Interviewer: How does a binder grip a largely helical surface where small alanines and leucines lie among charged glutamates and arginines? That is the problem set by this putative bacterial pterin-4-alpha-carbinolamine dehydratase.

The target: MSQLLTDGEIDAALAELPHWHRAGRSLVRTIEAPTFPDAIALVDRVAVVAEEANHHPDIDIRWRKVTFALSTHSAGGITESDPALARRIDEEARHSGP

The starting nanobody, numbered sequentially along its chain: QVQLVETGGGLVQTGGSLRLSCKASGRTDFILSMGWFRQAPGKERDFVAKIFRFIPMTTYADSVKGRFTISRDNASNMVYLLMNNLKPEDTAVYYCAAILLNGSVEEYGQPRYYWGQGTQVTVSS

Predicted complex (target, then binder):
């Protein structure tokens, strides 16, 4: 059975991830931090989570805006690892403290 | 690493029912999905059913749709396969399987499954 999620499975996953949307073969979210150091701190927290999961997002940082793009390159699309990492990134984004 | 232990196999007559159970232990917080595969003598291991942890969907092989039901108990890390209206062609060793978040991806992008030891289901005429 293919590792790739079907369109229906992706839609079901996104229904539980209201801050994320599909863009081609990726799940995408942009988070705007209060300051540039806060944006970098978010990236650092996500990096720890990504390394633990052995699954890593593409990360684009434009001043205070951080865009995470999640895809499973070895499978050529979106797998169940991608929504799982999205949930963990959402948890780190909700960490609003210093 | 997870360990998966199946129970509930046995001998049943055509038209009968069985309920298989699979208990997961170890790094269960990384489980993304669990499911069942089966292998008849001389055949390859075939997909039966899958339940996701974070996606509210289940998936079934066409040959078992309407007869088999997969369910899970997150608190106990249990997955169940209720098999109704069993047929002789359902005879196989049934394997519990899991996909983990930090598990390796097999070559060509196929998921790496973690497997139980299997439980025999025999459906007599």
């Amino acid at each position: 059975m293919s590792q790739l999620l079907t369109d229906g499975e992706i839609d079901a996953a996104l229904a539980e991830l209201p801050h994320w949307h599909r863009a081609g073969r990726s799940l995408v979210r942009t988070i705007e931090a209060p300051t540039f150091p806060d944006a970098i701190a978010l990236v650092d927290r996500v990096a720890v989570v990504a390394e633990e999961a052995n699954h890593h997002p593409d990360i684009d940082i434009r001043w205070r805006k951080v865009t995470f793009a999640l895809s499973t390159h070895s499978a050529g699309g979106i797998t169940e690892s991608d929504p799982a990492l999205a949930r963990r990134i959402d948890e780190e984004a909700r960490h609003s403290g210093p | 690493q997870v360990q998966l232990v199946e129970t509930g196999g046995g001998l049943v007559q055509t038209g009968g029912s069985l309920r298989l159970s699979c208990k997961a232990s170890g790094r269960t917080d990384f489980i993304l999905s669990m499911g069942w595969f089966r292998q008849a003598p001389g055949k390859e291991r075939d997909f039966v059913a899958k339940i996701f942890r974070f996606i509210p969907m289940t998936t079934y092989a066409d040959s078992v749709k309407g007869r088999f039901t997969i369910s899970r108990d997150n608190a106990s890390n249990m997955v169940y396969l209720l098999m109704n209206n069993l047929k002789p062609e359902d005879t196989a060793v049934y394997y519990c399987a899991a996909i983990l978040l930090n598990g390796s991806v097999e070559e060509y992008g196929q998921p790496r499954y973690y497997w139980g030891q299997g439980t025999q289901v025999t459906v007599s005429s």

Designer: It has to cover the nonpolar patches without stranding the charges. Every structure and binding effect here comes from computation, not measurement. All swaps are in the binder, and each variant is compared with the working design, the best so far.

Interviewer: How does p.Phe30Ser stack up against the starting design?

Designer: Far behind it in predicted binding. Phe30, in CDR1, rests against the target's Glu52, and with serine no reliable complex emerges. A small hydroxyl group probably cannot replace the ring's broad surface.

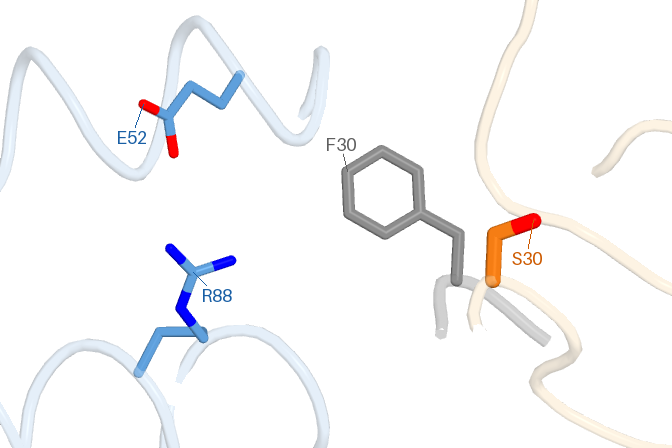
The p.Phe30Ser swap near target Glu52 and Arg88, with the old side chain gray, the new one orange and target residues blue. In every panel, a dashed line is a polar contact in that particular model; the text counts only contacts that most of the models share.

Interviewer: If p.Ser33Asn/p.Ile55Met/p.Ile99Tyr/p.Gly109His were built, would it bind better?

Designer: Probably not; it is expected to fall far short. Originally, Ser33 hydrogen-bonds to the target's Glu80, Ile99 leans on that glutamate, Ile55 covers Leu5 and Ala13, and Gly109 grazes Gln3. The variant has no dependable pose. Crowding around Glu80 is plausible, but no single swap can be blamed.

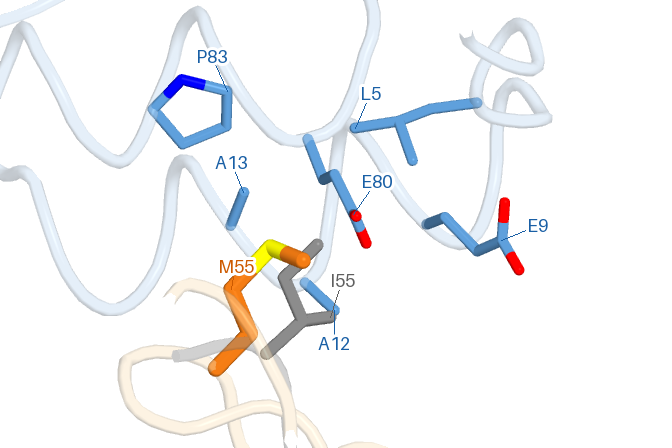
The p.Ile55Met swap among target Leu5, Glu9, Ala12, Ala13, Glu80 and Pro83.

Interviewer: Does p.Phe52Trp/p.Ile55Phe/p.Met57Ile/p.Glu106Ser reduce affinity?

Designer: No, it raises predicted affinity and becomes the working design. In CDR2, Trp52 keeps the target's Leu5 and Glu80, trading Glu9 for Pro83. Phe55 leaves Leu5 and spreads over Ala13, Glu16, Leu17 and Pro83, while Ile57 covers Ala12 and Ala13 rather than Glu9 and Ala12. Ser106 brushes Ser74, where glutamate had no lasting partner, and the binder's Lys50 gains a salt bridge to Glu9. Larger rings may fill this nonpolar patch better, though the swaps share the credit.

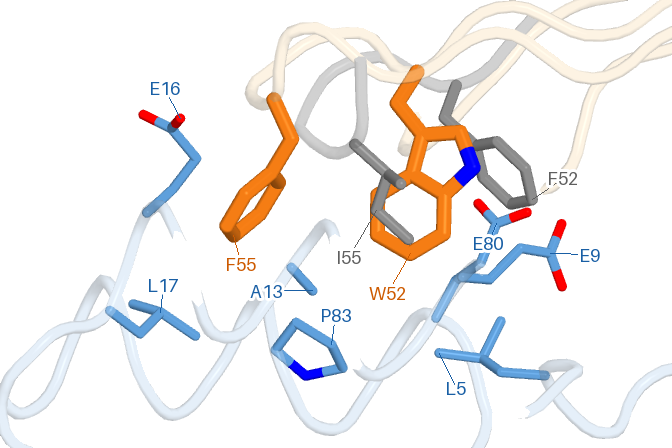
The p.Ile55Phe and p.Phe52Trp swaps with target Leu5, Ala13, Glu16, Leu17, Glu80 and Pro83.

Interviewer: What's the binding verdict on p.Asn102Leu/p.Arg112Asp?

Designer: Unfavorable: weaker predicted binding. In CDR3, Leu102 keeps asparagine's contact with the target's Ala53 and adds Asn54, while neither residue at 112 holds the target. The contacts don't explain the loss, though added negative charge may suit this glutamate-rich site poorly.

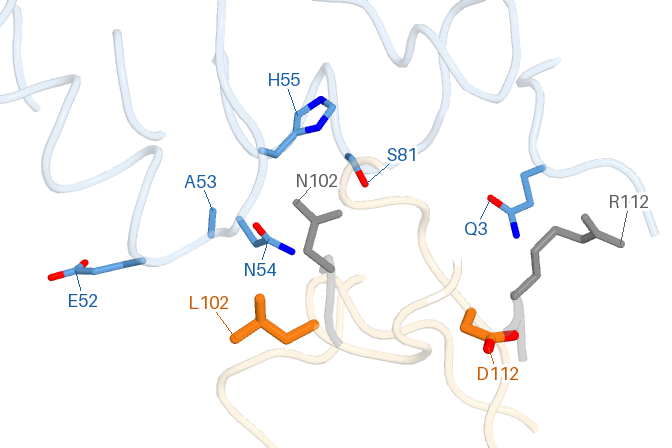
The p.Asn102Leu and p.Arg112Asp swaps, with target Gln3, Ala53, Asn54 and Ser81.

Interviewer: How does p.Ile99Val/p.Arg112Tyr compare with the working design?

Designer: Roughly level in the predictions, so it isn't kept. Val99 settles against the target's Glu80, which isoleucine now only skims, and Tyr112, like arginine, finds no steady partner. The binder's Tyr108 gains a backbone hydrogen bond to Ser74 while its Phe47 leaves Met1, so small changes may cancel.

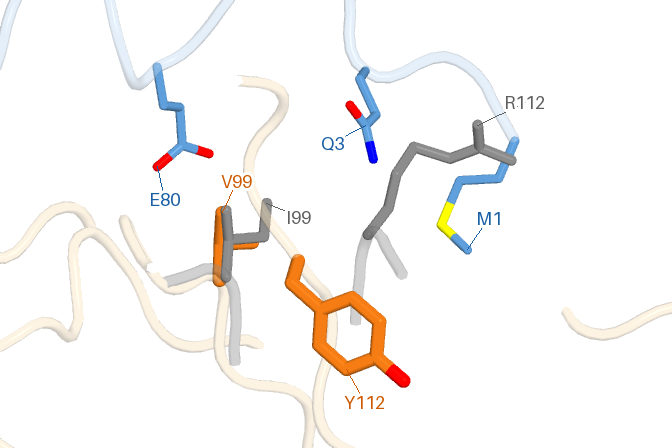
The p.Ile99Val and p.Arg112Tyr swaps, with target Met1, Gln3 and Glu80.

Interviewer: Assuming p.Lys50Asn/p.Asn102Leu were made, would it beat the working design?

Designer: Probably not; predicted binding drops sharply, with no convincing pose. Lys50 pairs with the target's Glu9 and Glu80 and touches Met1, and asparagine is shorter and uncharged. Since Leu102 stays docked beside Ala53 in the earlier variant, I suspect the missing lysine.

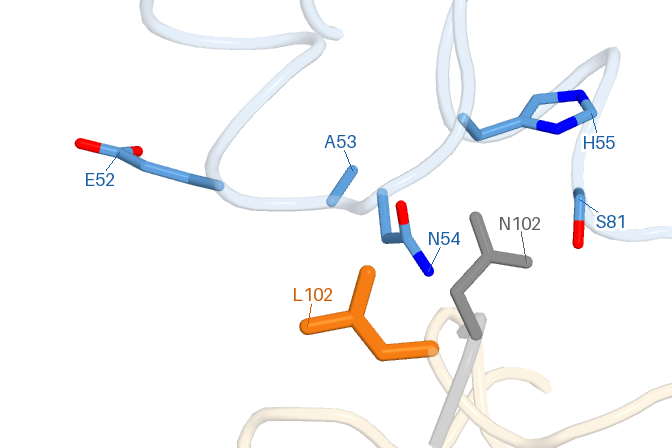
The p.Asn102Leu swap near target Ala53 and Asn54, with the variant laid onto the earlier design's pose.

Interviewer: Does p.Thr59Tyr cost any affinity?

Designer: Yes, predicted affinity falls. Tyrosine keeps this CDR2 position's hydrogen bond to the target's Glu9 and also lies against it. However, the binder's Lys50 loses Glu9, its Ile57 loses Ala13 and its Phe47 loses Met1. The bulky ring may unsettle its neighbors.

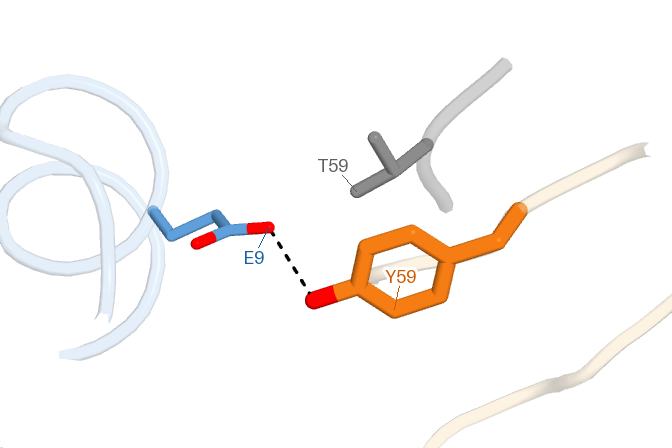
The p.Thr59Tyr swap beside target Glu9.

Interviewer: What's the verdict on p.Leu32Ile?

Designer: Favorable: stronger predicted binding, and we carry it forward. Leucine touches the target's Glu80, and isoleucine adds Ala84. The binder's Phe30 picks up Ala53, its Leu101 reaches Ala84, and its Gly109 forms a backbone-to-backbone hydrogen bond with Gln3. Branching nearer the backbone may seat CDR1 more snugly. The Lys50 bridge to Glu9 disappears here too, so it seems dispensable.

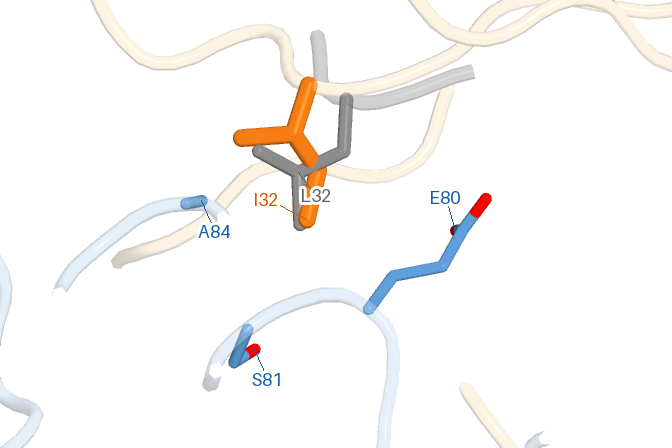
The p.Leu32Ile swap beside target Glu80, Ser81 and Ala84.

Interviewer: Where does p.Phe54Tyr/p.Leu101Glu stand against the working design?

Designer: Far behind it, by prediction. Tyr54 lies on the target's Arg87 just as phenylalanine does. Glu101 keeps Ala53 and gains a salt bridge to Arg88, but gives up leucine's contacts with Ser81 and Ala84, and the binder's Gly109 loses its hydrogen bond. The ion pair may not repay putting a charge among alanines, although the tyrosine could also contribute.

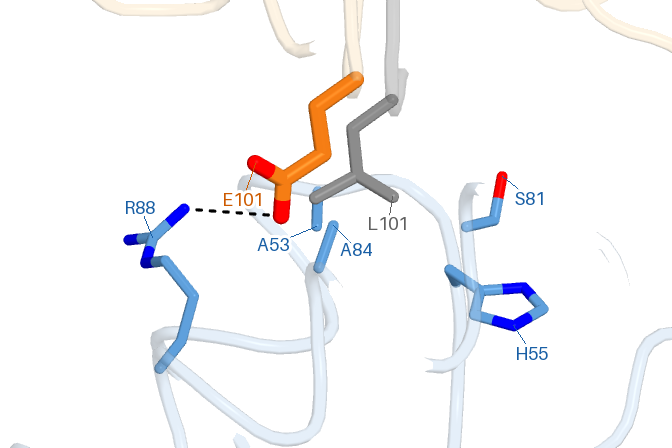
The p.Leu101Glu swap among target Ala53, His55, Ser81, Ala84 and Arg88.

Interviewer: Would p.Phe55Ser/p.Asn102Phe, if built, bind more tightly?

Designer: Probably not; it is predicted to bind far more weakly and lacks a trustworthy pose. Serine removes the ring spanning the target's Ala13, Glu16, Leu17 and Pro83, while phenylalanine adds bulk where Asn102 meets Ala53. Either could hurt.

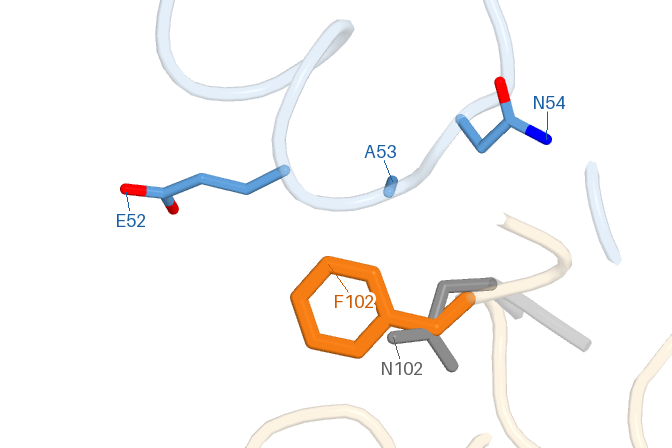
The p.Asn102Phe swap near target Glu52, Ala53 and Asn54.

Interviewer: Does p.Lys50Tyr/p.Phe54Gln lower affinity?

Designer: Yes, steeply in the model, which finds no settled binding arrangement. Tyrosine cannot reproduce the Lys50 salt bridge to the target's Glu80, and glutamine lacks the flat ring that Phe54 lays against Arg87. Both lysine replacements fare badly, suggesting the charge matters, but neither comes alone.

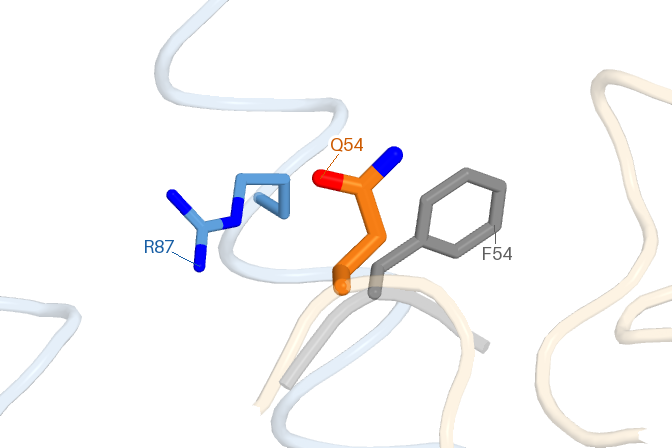
The p.Phe54Gln swap beside target Arg87.

Interviewer: What's the binding verdict on p.Phe30Gln/p.Phe55Trp/p.Ile57Thr/p.Gly109Thr?

Designer: Strongly unfavorable in the predictions, with no credible pose. Polar side chains replace Phe30, on the target's Glu52 and Ala53, and Ile57, on Ala12 and Ala13. Tryptophan may overfill the Phe55 patch, and threonine may restrict the backbone Gly109 offers to Gln3. Their effects can't be separated.

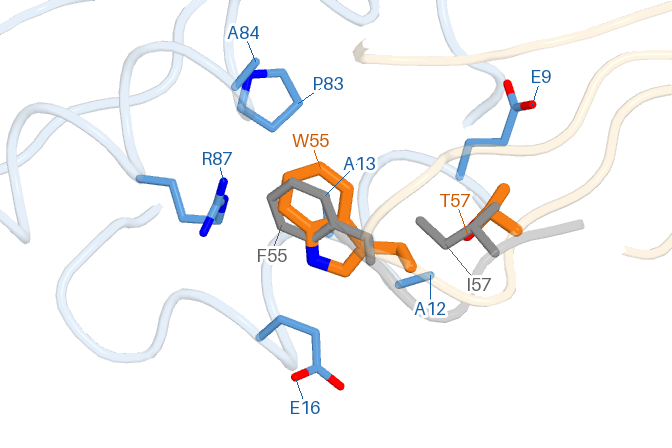
The p.Phe55Trp and p.Ile57Thr swaps near target Ala12, Ala13, Glu16 and Pro83.

Interviewer: How does p.Phe55Asn/p.Pro56Ser/p.Ile99Leu/p.Tyr113Lys stack up?

Designer: Far behind in computed binding, and its placement is uncertain. Ile99 only grazes the target's Glu80, and Tyr113 its Met1, so I suspect CDR2 more. Asn55 gives up the ring's nonpolar cover, and serine may loosen the loop where Pro56 meets the target's Glu16.

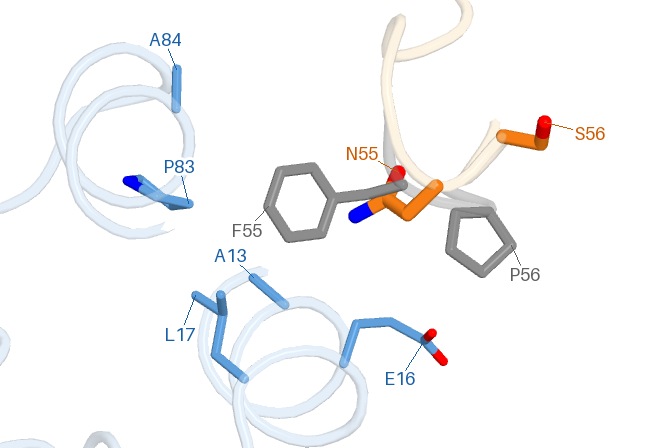
The p.Phe55Asn and p.Pro56Ser swaps near target Ala13, Glu16, Leu17 and Pro83, with the variant laid onto the earlier design's pose.

Interviewer: Supposing p.Ser33Asn/p.Phe54Trp/p.Leu101Thr/p.Gln110Tyr existed, would it outdo the working design?

Designer: Probably not; it is expected to trail badly, and no firm complex is modelled. Beforehand, Ser33 hydrogen-bonds to the target's Glu80, Phe54 meets Arg87, Leu101 spans Ala53, Ser81 and Ala84, and Gln110 skims Met1 and Gln3. Threonine may be too short and polar for leucine's job, but other swaps could be responsible.

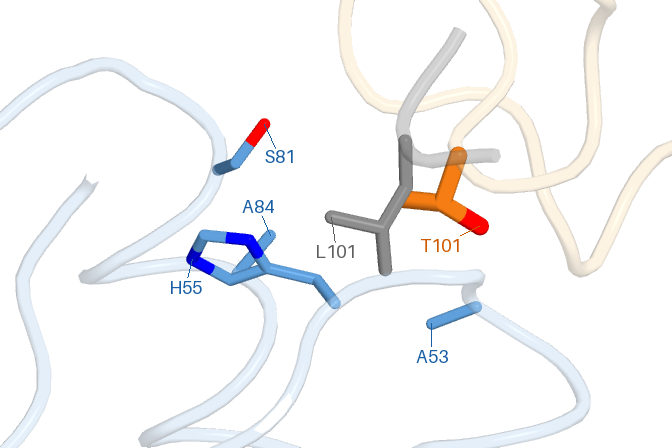
The p.Leu101Thr swap among target Ala53, His55, Ser81 and Ala84.

Interviewer: Does p.Phe55Tyr weaken binding?

Designer: Yes, the predictions say it does. Tyrosine keeps the target's Ala13, Glu16, Leu17 and Pro83 and even hydrogen-bonds to the Pro83 backbone, but the binder's Gly109 loses its bond with Gln3. Burying the hydroxyl may cost more than it returns, or shift the binder.

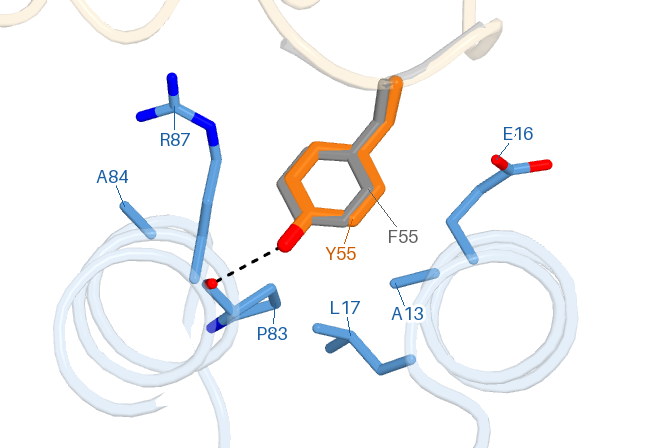
The p.Phe55Tyr swap among target Ala13, Glu16, Leu17 and Pro83.

Interviewer: And the verdict on p.Asn102Gly/p.Ser104Gly?

Designer: Favorable: tighter modelled binding, making it the working design. Position 102 exchanges contact with the target's Ala53 for a backbone hydrogen bond to Ser81, while 104 has no steady partner either way. The binder's Thr59 lets go of Glu9, and its Leu101 of Ala84. Glycines may let CDR3 bend into a better fit, though neither is tested alone.

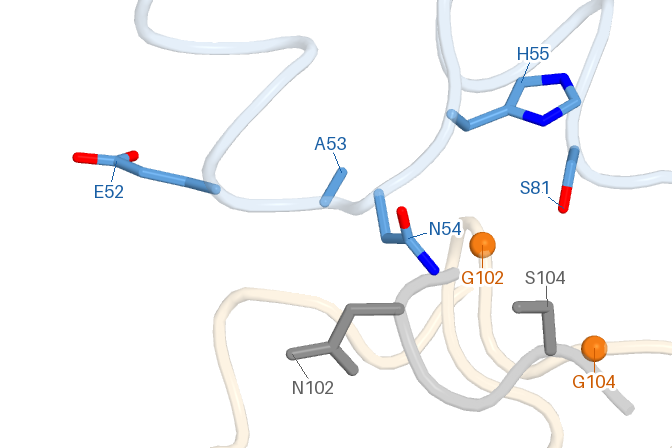
The p.Asn102Gly and p.Ser104Gly swaps near target Ala53, Asn54, His55 and Ser81.

Interviewer: How does p.Trp52Met compare?

Designer: Behind the working design in predicted binding. Methionine keeps the target's Glu80 but loses Leu5 and Pro83. The binder's Thr59 regains its hydrogen bond to Glu9, apparently without compensating. A slim, flexible chain probably cannot span what the broad indole does.

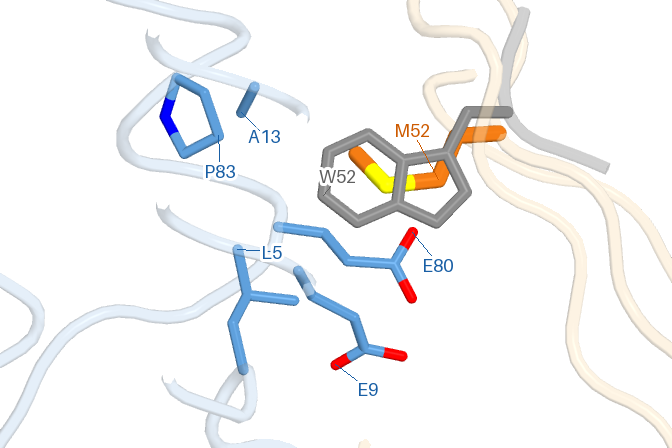
The p.Trp52Met swap among target Leu5, Glu9, Ala13, Glu80 and Pro83.

Interviewer: Which design is best overall?

Designer: The one carrying p.Leu32Ile/p.Phe52Trp/p.Ile55Phe/p.Met57Ile/p.Asn102Gly/p.Ser104Gly/p.Glu106Ser. It is predicted to bind far better than the start, with a confidently modelled interface.

Its sequence: QVQLVETGGGLVQTGGSLRLSCKASGRTDFIISMGWFRQAPGKERDFVAKIWRFFPITTYADSVKGRFTISRDNASNMVYLLMNNLKPEDTAVYYCAAILLGGGVSEYGQPRYYWGQGTQVTVSS

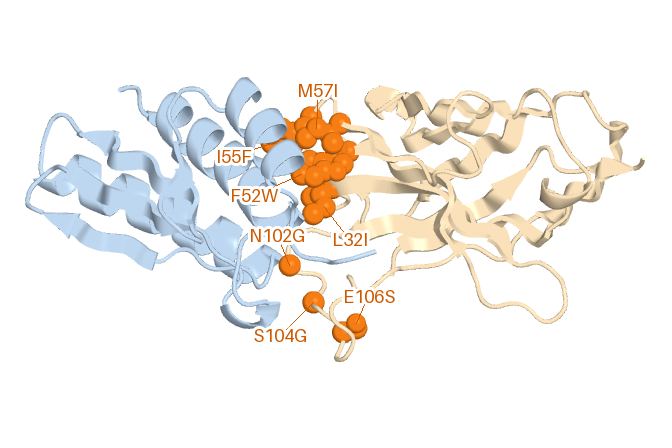
The whole final complex, with the target pale blue, the binder pale orange and side chains that differ from the start as orange spheres.

Interviewer: So what does this target want from a binder?

Designer: The predictions favor nonpolar cover around a polar anchor at the target's Glu80, held by the binder's Lys50 and Ser33. In CDR2, that means Trp52 across the target's Leu5 and Pro83, Phe55 over Ala13 and Leu17, Phe54 against Arg87 and Ile57 on Ala12 and Ala13. In CDR1, they favor Phe30 on the target's Glu52 and Ala53, and Ile32 reaching Ala84. In CDR3, they favor Leu101 on the target's Ala53, His55 and Ser81, with glycines at 102 and 109 offering backbone hydrogen bonds to Ser81 and Gln3.

Single swaps argue against serine at binder position 30, methionine at 52 and tyrosine at 55 or 59. Combined swaps caution, less directly, against removing Lys50 or making 101 polar. Here, an extra hydrogen bond or salt bridge does not by itself promise better predicted binding.